Interviewer: The target is glutaredoxin-3 from Pseudomonadota: MSLKIVVYSKSACPQCESAKMLLKTRSLAYEEIKIDDEAERMAFYEKCGPSVRQMPQVFINDQRVGGLAGLQAALAQLSQ

The starting binder is a nanobody: EVQLVESGGGLVQAGGSLRLSCVASGITSSDDQLAWYRQPPGNERDWVATIGPAFTSYADSVKGRFTVSRDNAKNTLYLQMNSLEPEDTATYYCWDDDNVIWGQGTLVTVSS

Backbone model:
Amino acid sequence: MSLKIVVYSKSACPQCESAKMLLKTRSLAYEEIKIDDEAERMAFYEKCGPSVRQMPQVFINDQRVGGLAGLQAALAQLSQ
Amino acid sequence: EVQLVESGGGLVQAGGSLRLSCVASGITSSDDQLAWYRQPPGNERDWVATIGPAFTSYADSVKGRFTVSRDNAKNTLYLQMNSLEPEDTATYYCWDDDNVIWGQGTLVTVSS
């Protein structure tokens, strides 16, 4: 089964870089969508859910897994 | 401002148990994804476990020995560590994925 991974990010975001590095270390391809405009980013957070207010936001097969800790959890489940 | 404070670290013999706590202060949500990470001496910070509103996941190295839990009424995240091994020696950090913040860490030393 192939994975579709999308990382939503912004500039000056250390956790975004960590998420991308984690994926690179596991040789997993991903698409990055950088949202630096504040209004667009706030609208994106609202679509994601009531607790979402930070980057990164990672999607695997169109399901939001969350930020760095959510990505770690999702990858651990996939490697089982 | 959100702050995370870990406690409960200490010296324990191999095979022993220890429970870590992480108390959050400030504005947090019961829907936040929370996690434990650890940094062994001289090494990178490693993921240990994540707990979200509807799921819990563990790194392979701790699965079956560690249990993460949360008490939303106390804004506290717990890590129950059983069957500790010397390789579990590390500074343990809690992490809030939704506030993008680390705690200060608590040291766990497991002696043989």
């Amino acid at each position: 089964m192939s994975l579709k991974i999308v990382v939503y990010s912004k500039s000056a975001c250390p956790q975004c870089e960590s998420a991308k590095m984690l994926l690179k270390t596991r040789s997993l391809a991903y698409e990055e969508i950088k949202i630096d405009d504040e209004a667009e980013r706030m609208a994106f957070y609202e679509k994601c859910g009531p607790s979402v207010r930070q980057m990164p936001q990672v999607f695997i097969n169109d399901q939001r897994v969350g930020g760095l800790a959510g990505l770690q959890a999702a990858l651990a489940q996939l490697s089982q | 401002e959100v702050q995370l404070v870990e406690s409960g670290g200490g010296l324990v013999q191999a095979g022993g148990s220890l429970r870590l706590s992480c108390v959050a202060s400030g504005i947090t949500s019961s829907d936040d994804q929370l996690a434990w990470y650890r940094q062994p001496p001289g090494n990178e910070r490693d993921w240990v476990a994540t707990i979200g509103p509807a799921f819990t996941s563990y790194a392979d190295s701790v699965k079956g020995r560690f249990t993460v839990s949360r008490d939303n009424a106390k804004n506290t995240l717990y890590l129950q560590m059983n069957s500790l091994e010397p390789e579990d020696t590390a500074t343990y950090y809690c992490w809030d994925d939704d506030n993008v913040i680390w705690g200060q860490g608590t040291l766990v030393t497991v002696s043989s």

With each chain numbered sequentially, where do they meet?

Designer: The site takes in the target's loop from Pro50 to Gln54, its strand from Gln63 to Gly66, and Gly67 leading into a helix that starts at Leu68. Every structure and effect here comes from computational prediction rather than measurement.

Interviewer: Binder Asp32 grazes target Ser51 and Arg53, while Asp97 hydrogen-bonds to the target backbone from Gly67 to Gly70. Does changing aspartate 32 to arginine and aspartate 97 to asparagine impair binding?

Designer: Yes, predicted binding is severely impaired, and no reliable pose emerges. Aspartate's charge probably suits the exposed backbone amides where the helix begins, but either substitution could be responsible. The starting design remains the parent, the one we build on.

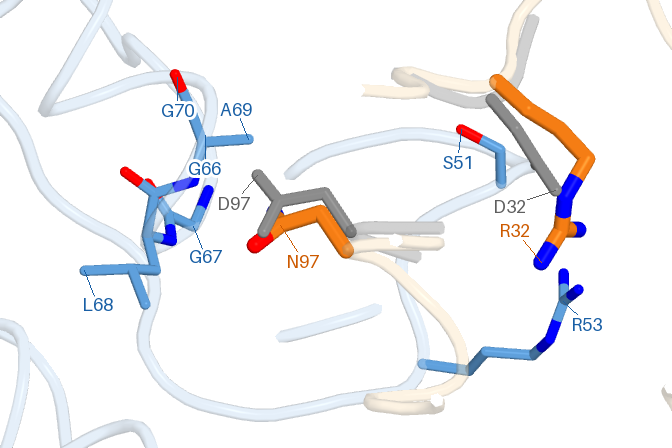
Aspartate 97 to asparagine and aspartate 32 to arginine, overlaid on the parent's pose near target Ser51, Arg53 and Gly66 to Gly70, with old side chains gray, new ones orange and target residues blue. Dashes in these pictures mark polar contacts in a single prediction; only those that persist from model to model count as bonds in the text.

Interviewer: Binder Asp31 and Tyr58 brush target Ser51 and Ala76 respectively, and Gln33 hydrogen-bonds to target Val65's backbone. How do aspartate 31 to serine, glutamine 33 to asparagine and tyrosine 58 to arginine look?

Designer: Promising: modelled binding improves, and this becomes the parent. Those contacts persist, while binder Ser29 meets target Pro50 and Asp32 gains a salt bridge to target Arg64. That pairing may help, though no single substitution can take the credit.

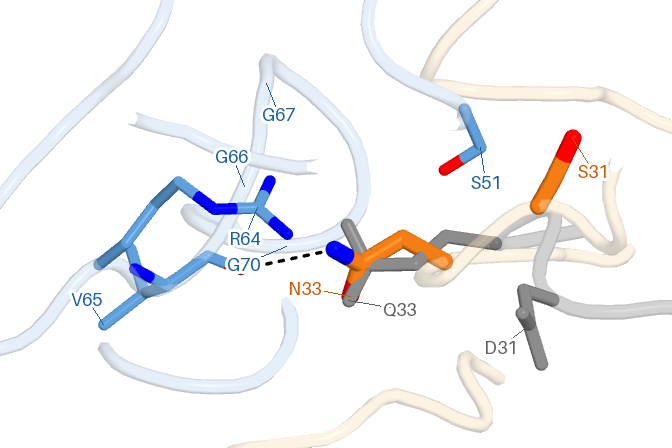
Glutamine 33 to asparagine and aspartate 31 to serine, with target Ser51, Arg64 and Val65.

Interviewer: Binder Phe55 rests against target Val65, Ala73, Ala74 and Gln77, and Asp97 holds the helix start. Is phenylalanine 55 to serine with aspartate 97 to tyrosine an improvement?

Designer: No, it's a large predicted step backward, with no dependable pose. Losing both nonpolar packing and a compact hydrogen-bond acceptor is probably too much.

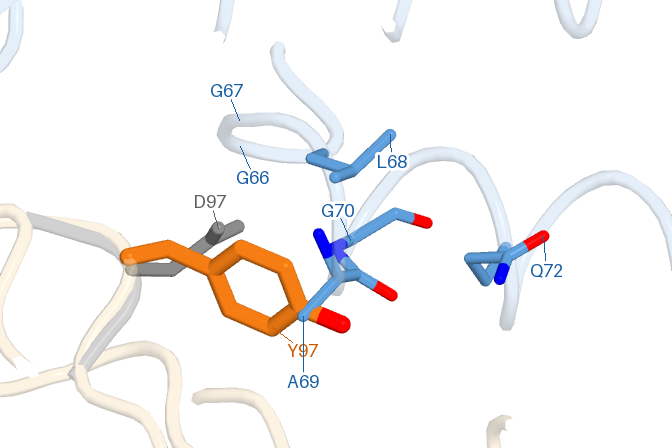
Aspartate 97 to tyrosine, overlaid on the parent's pose beside target Gly66 to Gly70.

Interviewer: Does aspartate 97 to asparagine alone, at that same helix start, impair binding?

Designer: Yes, computed binding is impaired. Asparagine only skims the site, and binder Asn33 loses its bond to target Val65. The two side chains are similar in size, so aspartate's charge and paired acceptor oxygens seem to matter.

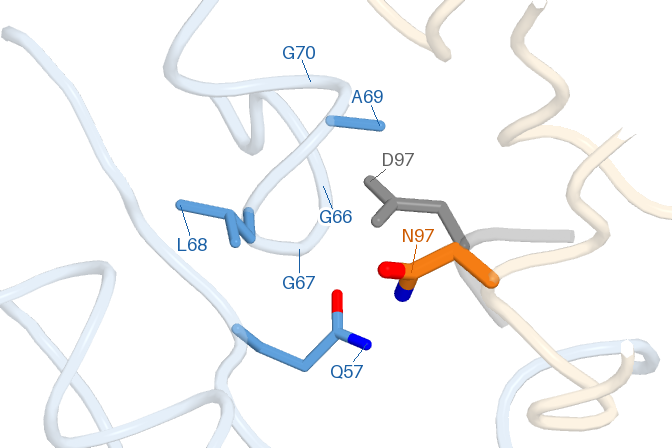
Aspartate 97 to asparagine, with target Gln57 and Gly66 to Gly70.

Interviewer: Binder Ala54 sits against target Val65. How does alanine 54 to arginine look?

Designer: Unremarkable, with predicted binding essentially unchanged, so alanine stays. Arginine hydrogen-bonds to target Gln63, but binder Asp32 loses its packing against target Arg64, perhaps cancelling the gain.

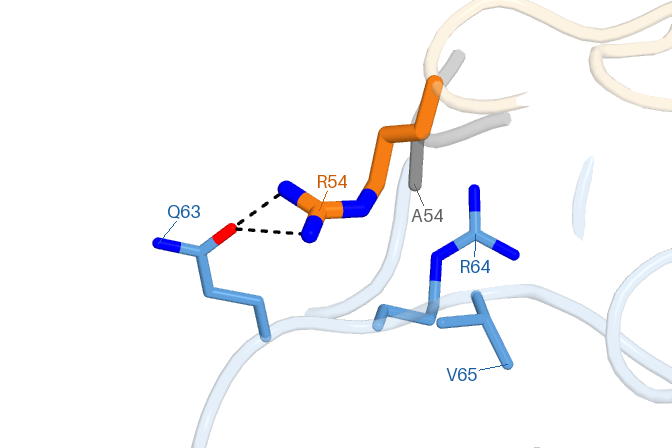
Alanine 54 to arginine, with target Gln63, Arg64 and Val65.

Interviewer: Is aspartate 97 to alanine, replacing the side chain bonded to target Gly67 through Gly70, an improvement?

Designer: No, it's a major step backward in the prediction, leaving no trustworthy pose. Alanine's methyl group cannot accept those hydrogen bonds, which likely explains it.

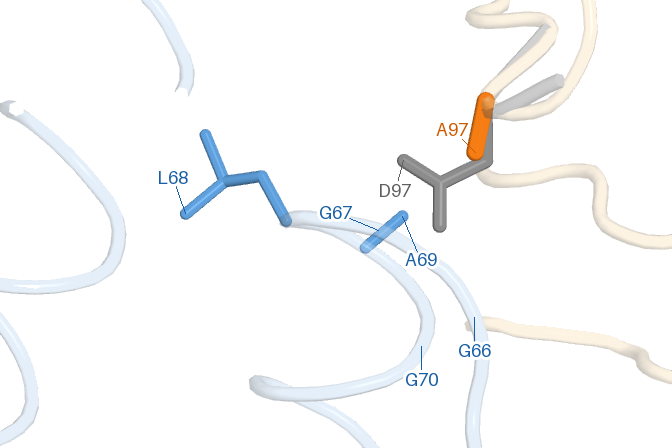
Aspartate 97 to alanine, overlaid on the parent's pose beside target Gly66 to Gly70.

Interviewer: Binder Ser30 scarcely reaches target Ser51. Does serine 30 to arginine impair binding?

Designer: No; modelled binding is left intact. Binder Asn99 gains a hydrogen bond to target Arg53, but the new arginine stays peripheral, presumably facing solvent. The parent keeps serine.

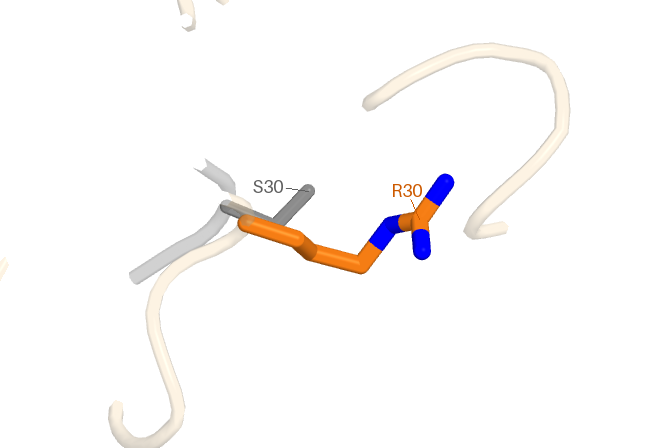
Serine 30 to arginine, with no target residue near enough to draw.

Interviewer: Binder Thr28 hydrogen-bonds to target Arg53, Ser29 lies against target Pro50 and Ser51, and Phe55 spans the strand and helix. How do threonine 28 to valine, serine 29 to phenylalanine and phenylalanine 55 to histidine look?

Designer: Poor; expected binding deteriorates. Val28 and Phe29 find no lasting partner, and binder Asp98 loses contacts with target Val52 and Arg53. Histidine retains only target Ala73 and Gln77, perhaps being too polar for the patch. Any of these losses could contribute.

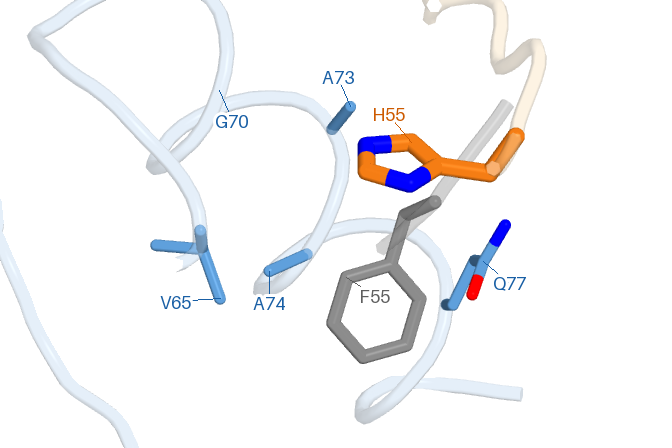
Phenylalanine 55 to histidine, with target Val65, Ala73, Ala74 and Gln77.

Interviewer: Binder Ala35 lightly touches target Ala69, whose backbone Asp97 engages. Is alanine 35 to serine with aspartate 97 to asparagine an improvement?

Designer: No, it's a steep predicted step backward, without a settled pose. Asparagine alone costs this parent less, suggesting that serine adds to the damage in this combination.

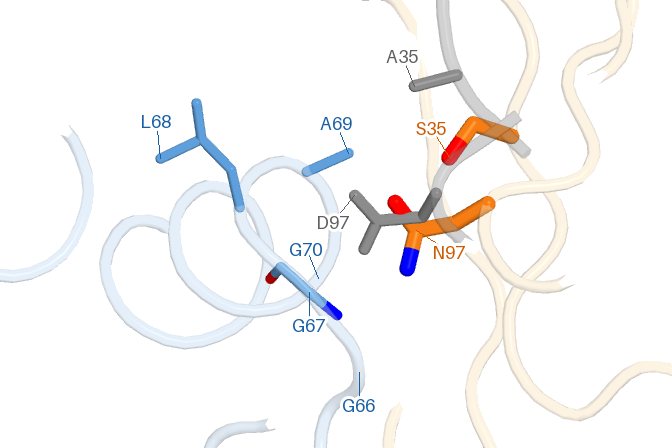
Aspartate 97 to asparagine and alanine 35 to serine, with target Gly66 to Gly70.

Interviewer: Binder Ser57 hydrogen-bonds to target Gln77 and the backbone of target Ala73. Does serine 57 to glycine impair binding?

Designer: No, it improves predicted binding and joins the parent. Glycine only grazes the helix, but binder Thr56's backbone now bonds to target Gln77, and Pro53 meets target Arg64 and Val65. Binder Ser29, Asp32 and Asn33 give up contacts. Removing the side chain may let the loop settle more comfortably against the helix.

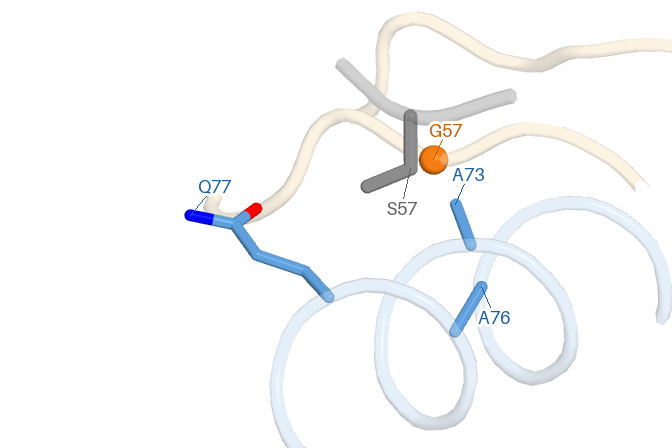
Serine 57 to glycine, with target Ala73, Ala76 and Gln77.

Interviewer: Binder Ser31 and Arg58 just reach target Ser51 and Ala76 respectively. How do serine 31 to aspartate and arginine 58 to aspartate look?

Designer: Promising: computed binding improves, and both carry forward. The restored Asp31 bonds through its backbone to target Arg64, while Asp58 remains marginal. Binder Asp32 bonds to target Ser51 and Asn33 regains target Val65, although Pro53 loses its packing. Added negative charge may suit a site bearing Arg53 and Arg64, but the substitutions' effects aren't separated.

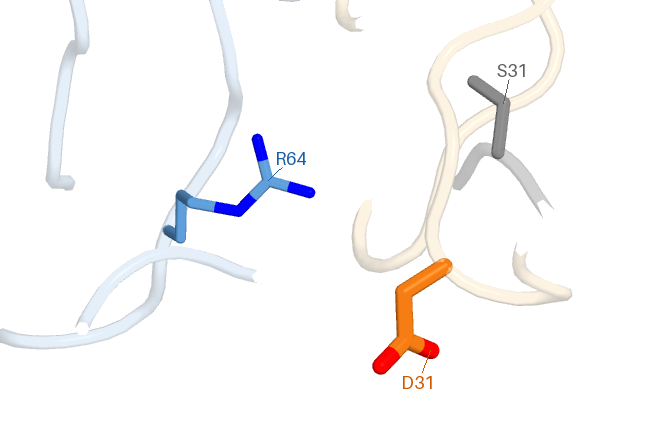
Serine 31 to aspartate beside target Arg64, with the earlier binder overlaid on the variant's pose.

Interviewer: Binder Thr50 nestles against target Ala69 and Ala73, bonding to the former's backbone, and Asp31 has that Arg64 bond. Is aspartate 31 to glutamine with threonine 50 to aspartate an improvement?

Designer: No, predicted binding falls sharply, and the pose becomes uncertain. Burying a charge against alanines is a plausible cause, though glutamine may contribute.

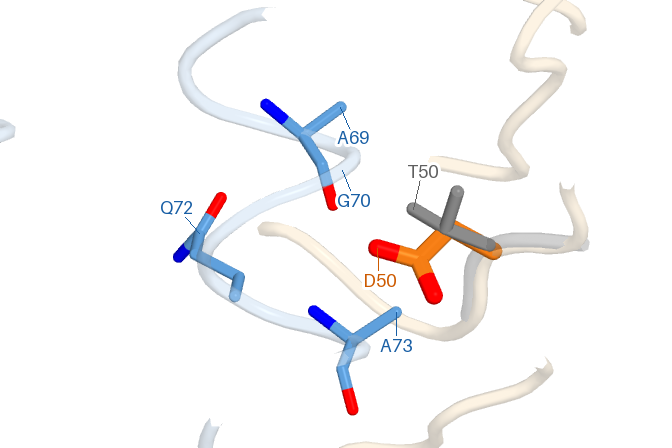
Threonine 50 to aspartate, overlaid on the parent's pose near target Ala69, Gly70, Gln72 and Ala73.

Interviewer: Binder Ser29 now skims target Pro50 and Ser51, and Thr56's backbone bonds to target Gln77. Does serine 29 to threonine with threonine 56 to proline impair binding?

Designer: Yes, modelled binding is impaired. Proline keeps the bond, but Thr29 has no stable contact. Binder Phe55 loses target Ala73 and Leu78, and Asp31 loses target Arg64. Proline's rigidity might displace the neighbouring phenylalanine.

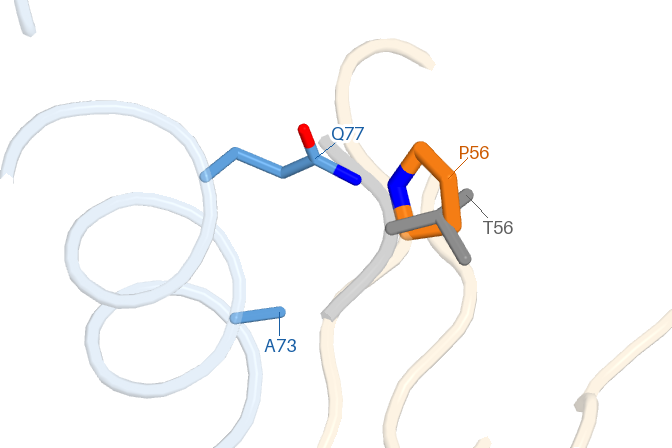
Threonine 56 to proline, with target Ala73 and Gln77.

Interviewer: Binder Asp58 hardly contacts target Ala76. How does aspartate 58 to tyrosine look?

Designer: Very poor; predicted binding deteriorates greatly, even though tyrosine is the starting residue. It makes the same glancing touch, so the contacts don't explain the result.

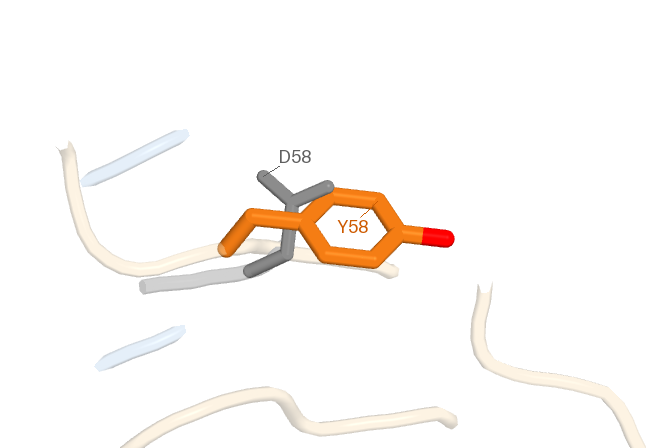
Aspartate 58 to tyrosine, with no target residue near enough to draw.

Interviewer: Binder Val100 leans on target Arg53 and Gln54. Is valine 100 to alanine an improvement?

Designer: No, it's predicted to be on par, and valine stays. Alanine retains target Gln54, binder Asp97 gains a bond to target Gly70, and Asp31 loses its bond to target Arg64. Valine's extra bulk appears dispensable.

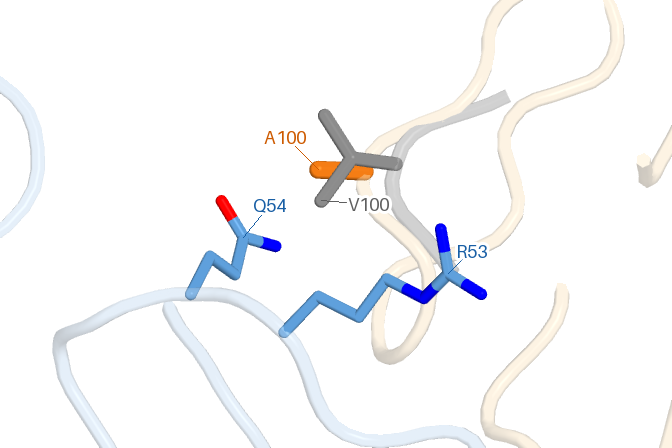
Valine 100 to alanine, with target Arg53 and Gln54.

Interviewer: Binder Asp32 bonds to target Ser51, Pro53 has no steady partner, and Phe55 covers the patch around target Val65 and Leu78. Do aspartate 32 to tyrosine, proline 53 to arginine and phenylalanine 55 to aspartate impair binding?

Designer: Yes, expected binding is badly impaired, with no convincing pose. A carboxylate on that largely nonpolar patch is a likely problem, though the blame may be shared.

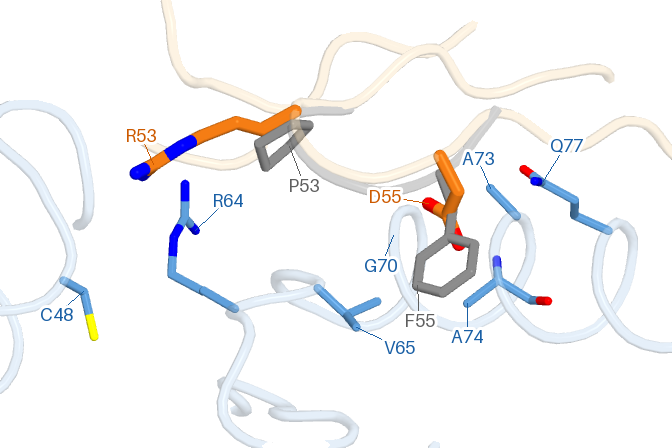
Phenylalanine 55 to aspartate and proline 53 to arginine, overlaid on the parent's pose near target Arg64, Val65, Ala73 and Ala74.

Interviewer: Binder Asp97 bonds to target Gln54, Gly67 and Ala69. Its neighbours Asp98 and Asn99 pair backbones with target Arg53 and Ser51 respectively, and Asp98 forms a salt bridge with target Arg64. Is combining aspartate 97 to threonine, aspartate 98 to asparagine and asparagine 99 to leucine an improvement?

Designer: No, it's a large computed step backward, and the binder cannot be placed reliably. Removing both charges probably undoes this polar network.

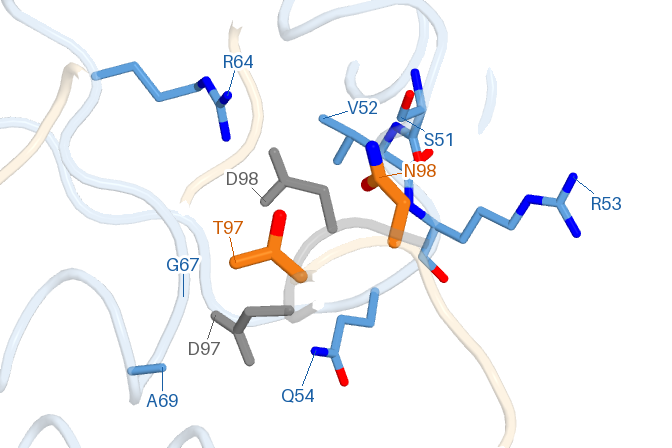
Aspartate 97 to threonine and aspartate 98 to asparagine, overlaid on the parent's pose near target Arg53, Gln54, Arg64 and Gly67.

Interviewer: With binder Pro53 unengaged and Asn99 paired to target Ser51, how do proline 53 to tyrosine and asparagine 99 to methionine look?

Designer: Poor; predicted binding deteriorates drastically. Tyrosine lies along the target strand, bonding to Arg64 and Gly66, but methionine touches Ser51 without the backbone bond. Binder Asp31 also loses target Arg64, and Val100 loses target Arg53. The new contacts apparently cannot repay those losses.

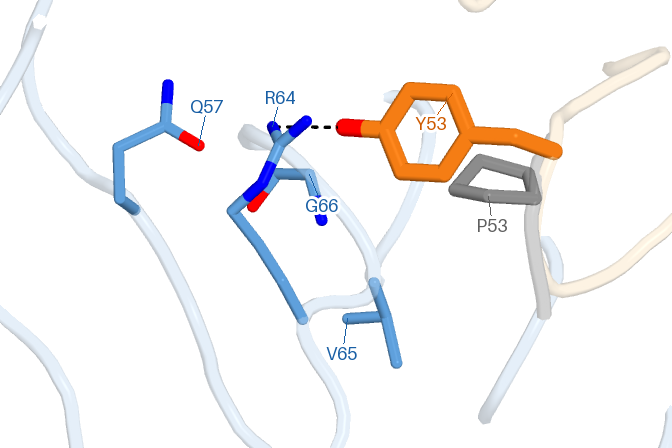
Proline 53 to tyrosine, with target Gln57, Arg64, Val65 and Gly66.

Interviewer: Which design comes out best overall?

Designer: The one carrying glutamine 33 to asparagine, serine 57 to glycine and tyrosine 58 to aspartate, predicted to bind far better than the start: EVQLVESGGGLVQAGGSLRLSCVASGITSSDDNLAWYRQPPGNERDWVATIGPAFTGDADSVKGRFTVSRDNAKNTLYLQMNSLEPEDTATYYCWDDDNVIWGQGTLVTVSS

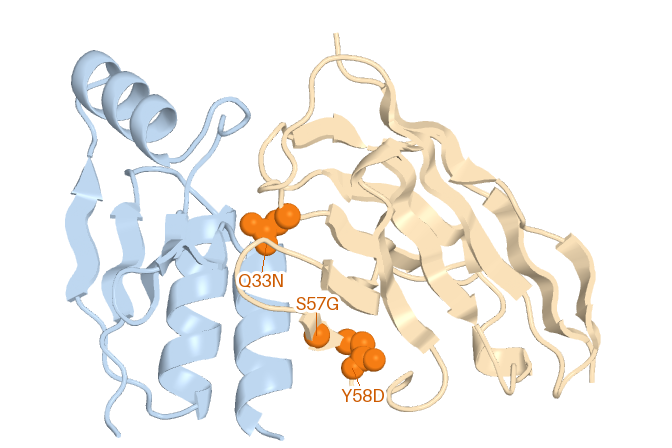
The whole final complex, with the target pale blue, the binder pale orange and side chains differing from the start as orange spheres.

Interviewer: What does this target want from a binder?

Designer: The predictions favor aspartate at binder position 97, accepting hydrogen bonds at the start of the target helix. They also favor Phe55 on the nonpolar patch, uncharged Thr50 against the helix alanines, and Asp98 and Asn99 along the target loop, although that evidence comes from combined substitutions. Binder Asp31, Asp32 and Asn33 add hydrogen bonds. Glycine is preferred to serine at 57, and aspartate to tyrosine at 58, while positions 30, 54 and 100 tolerate the substitutions tried.

The predictions argue against replacing Asp97, even with asparagine. More tentatively, they discourage putting charge on the nonpolar patch, stiffening position 56 with proline, or trading backbone pairing for extra contacts elsewhere.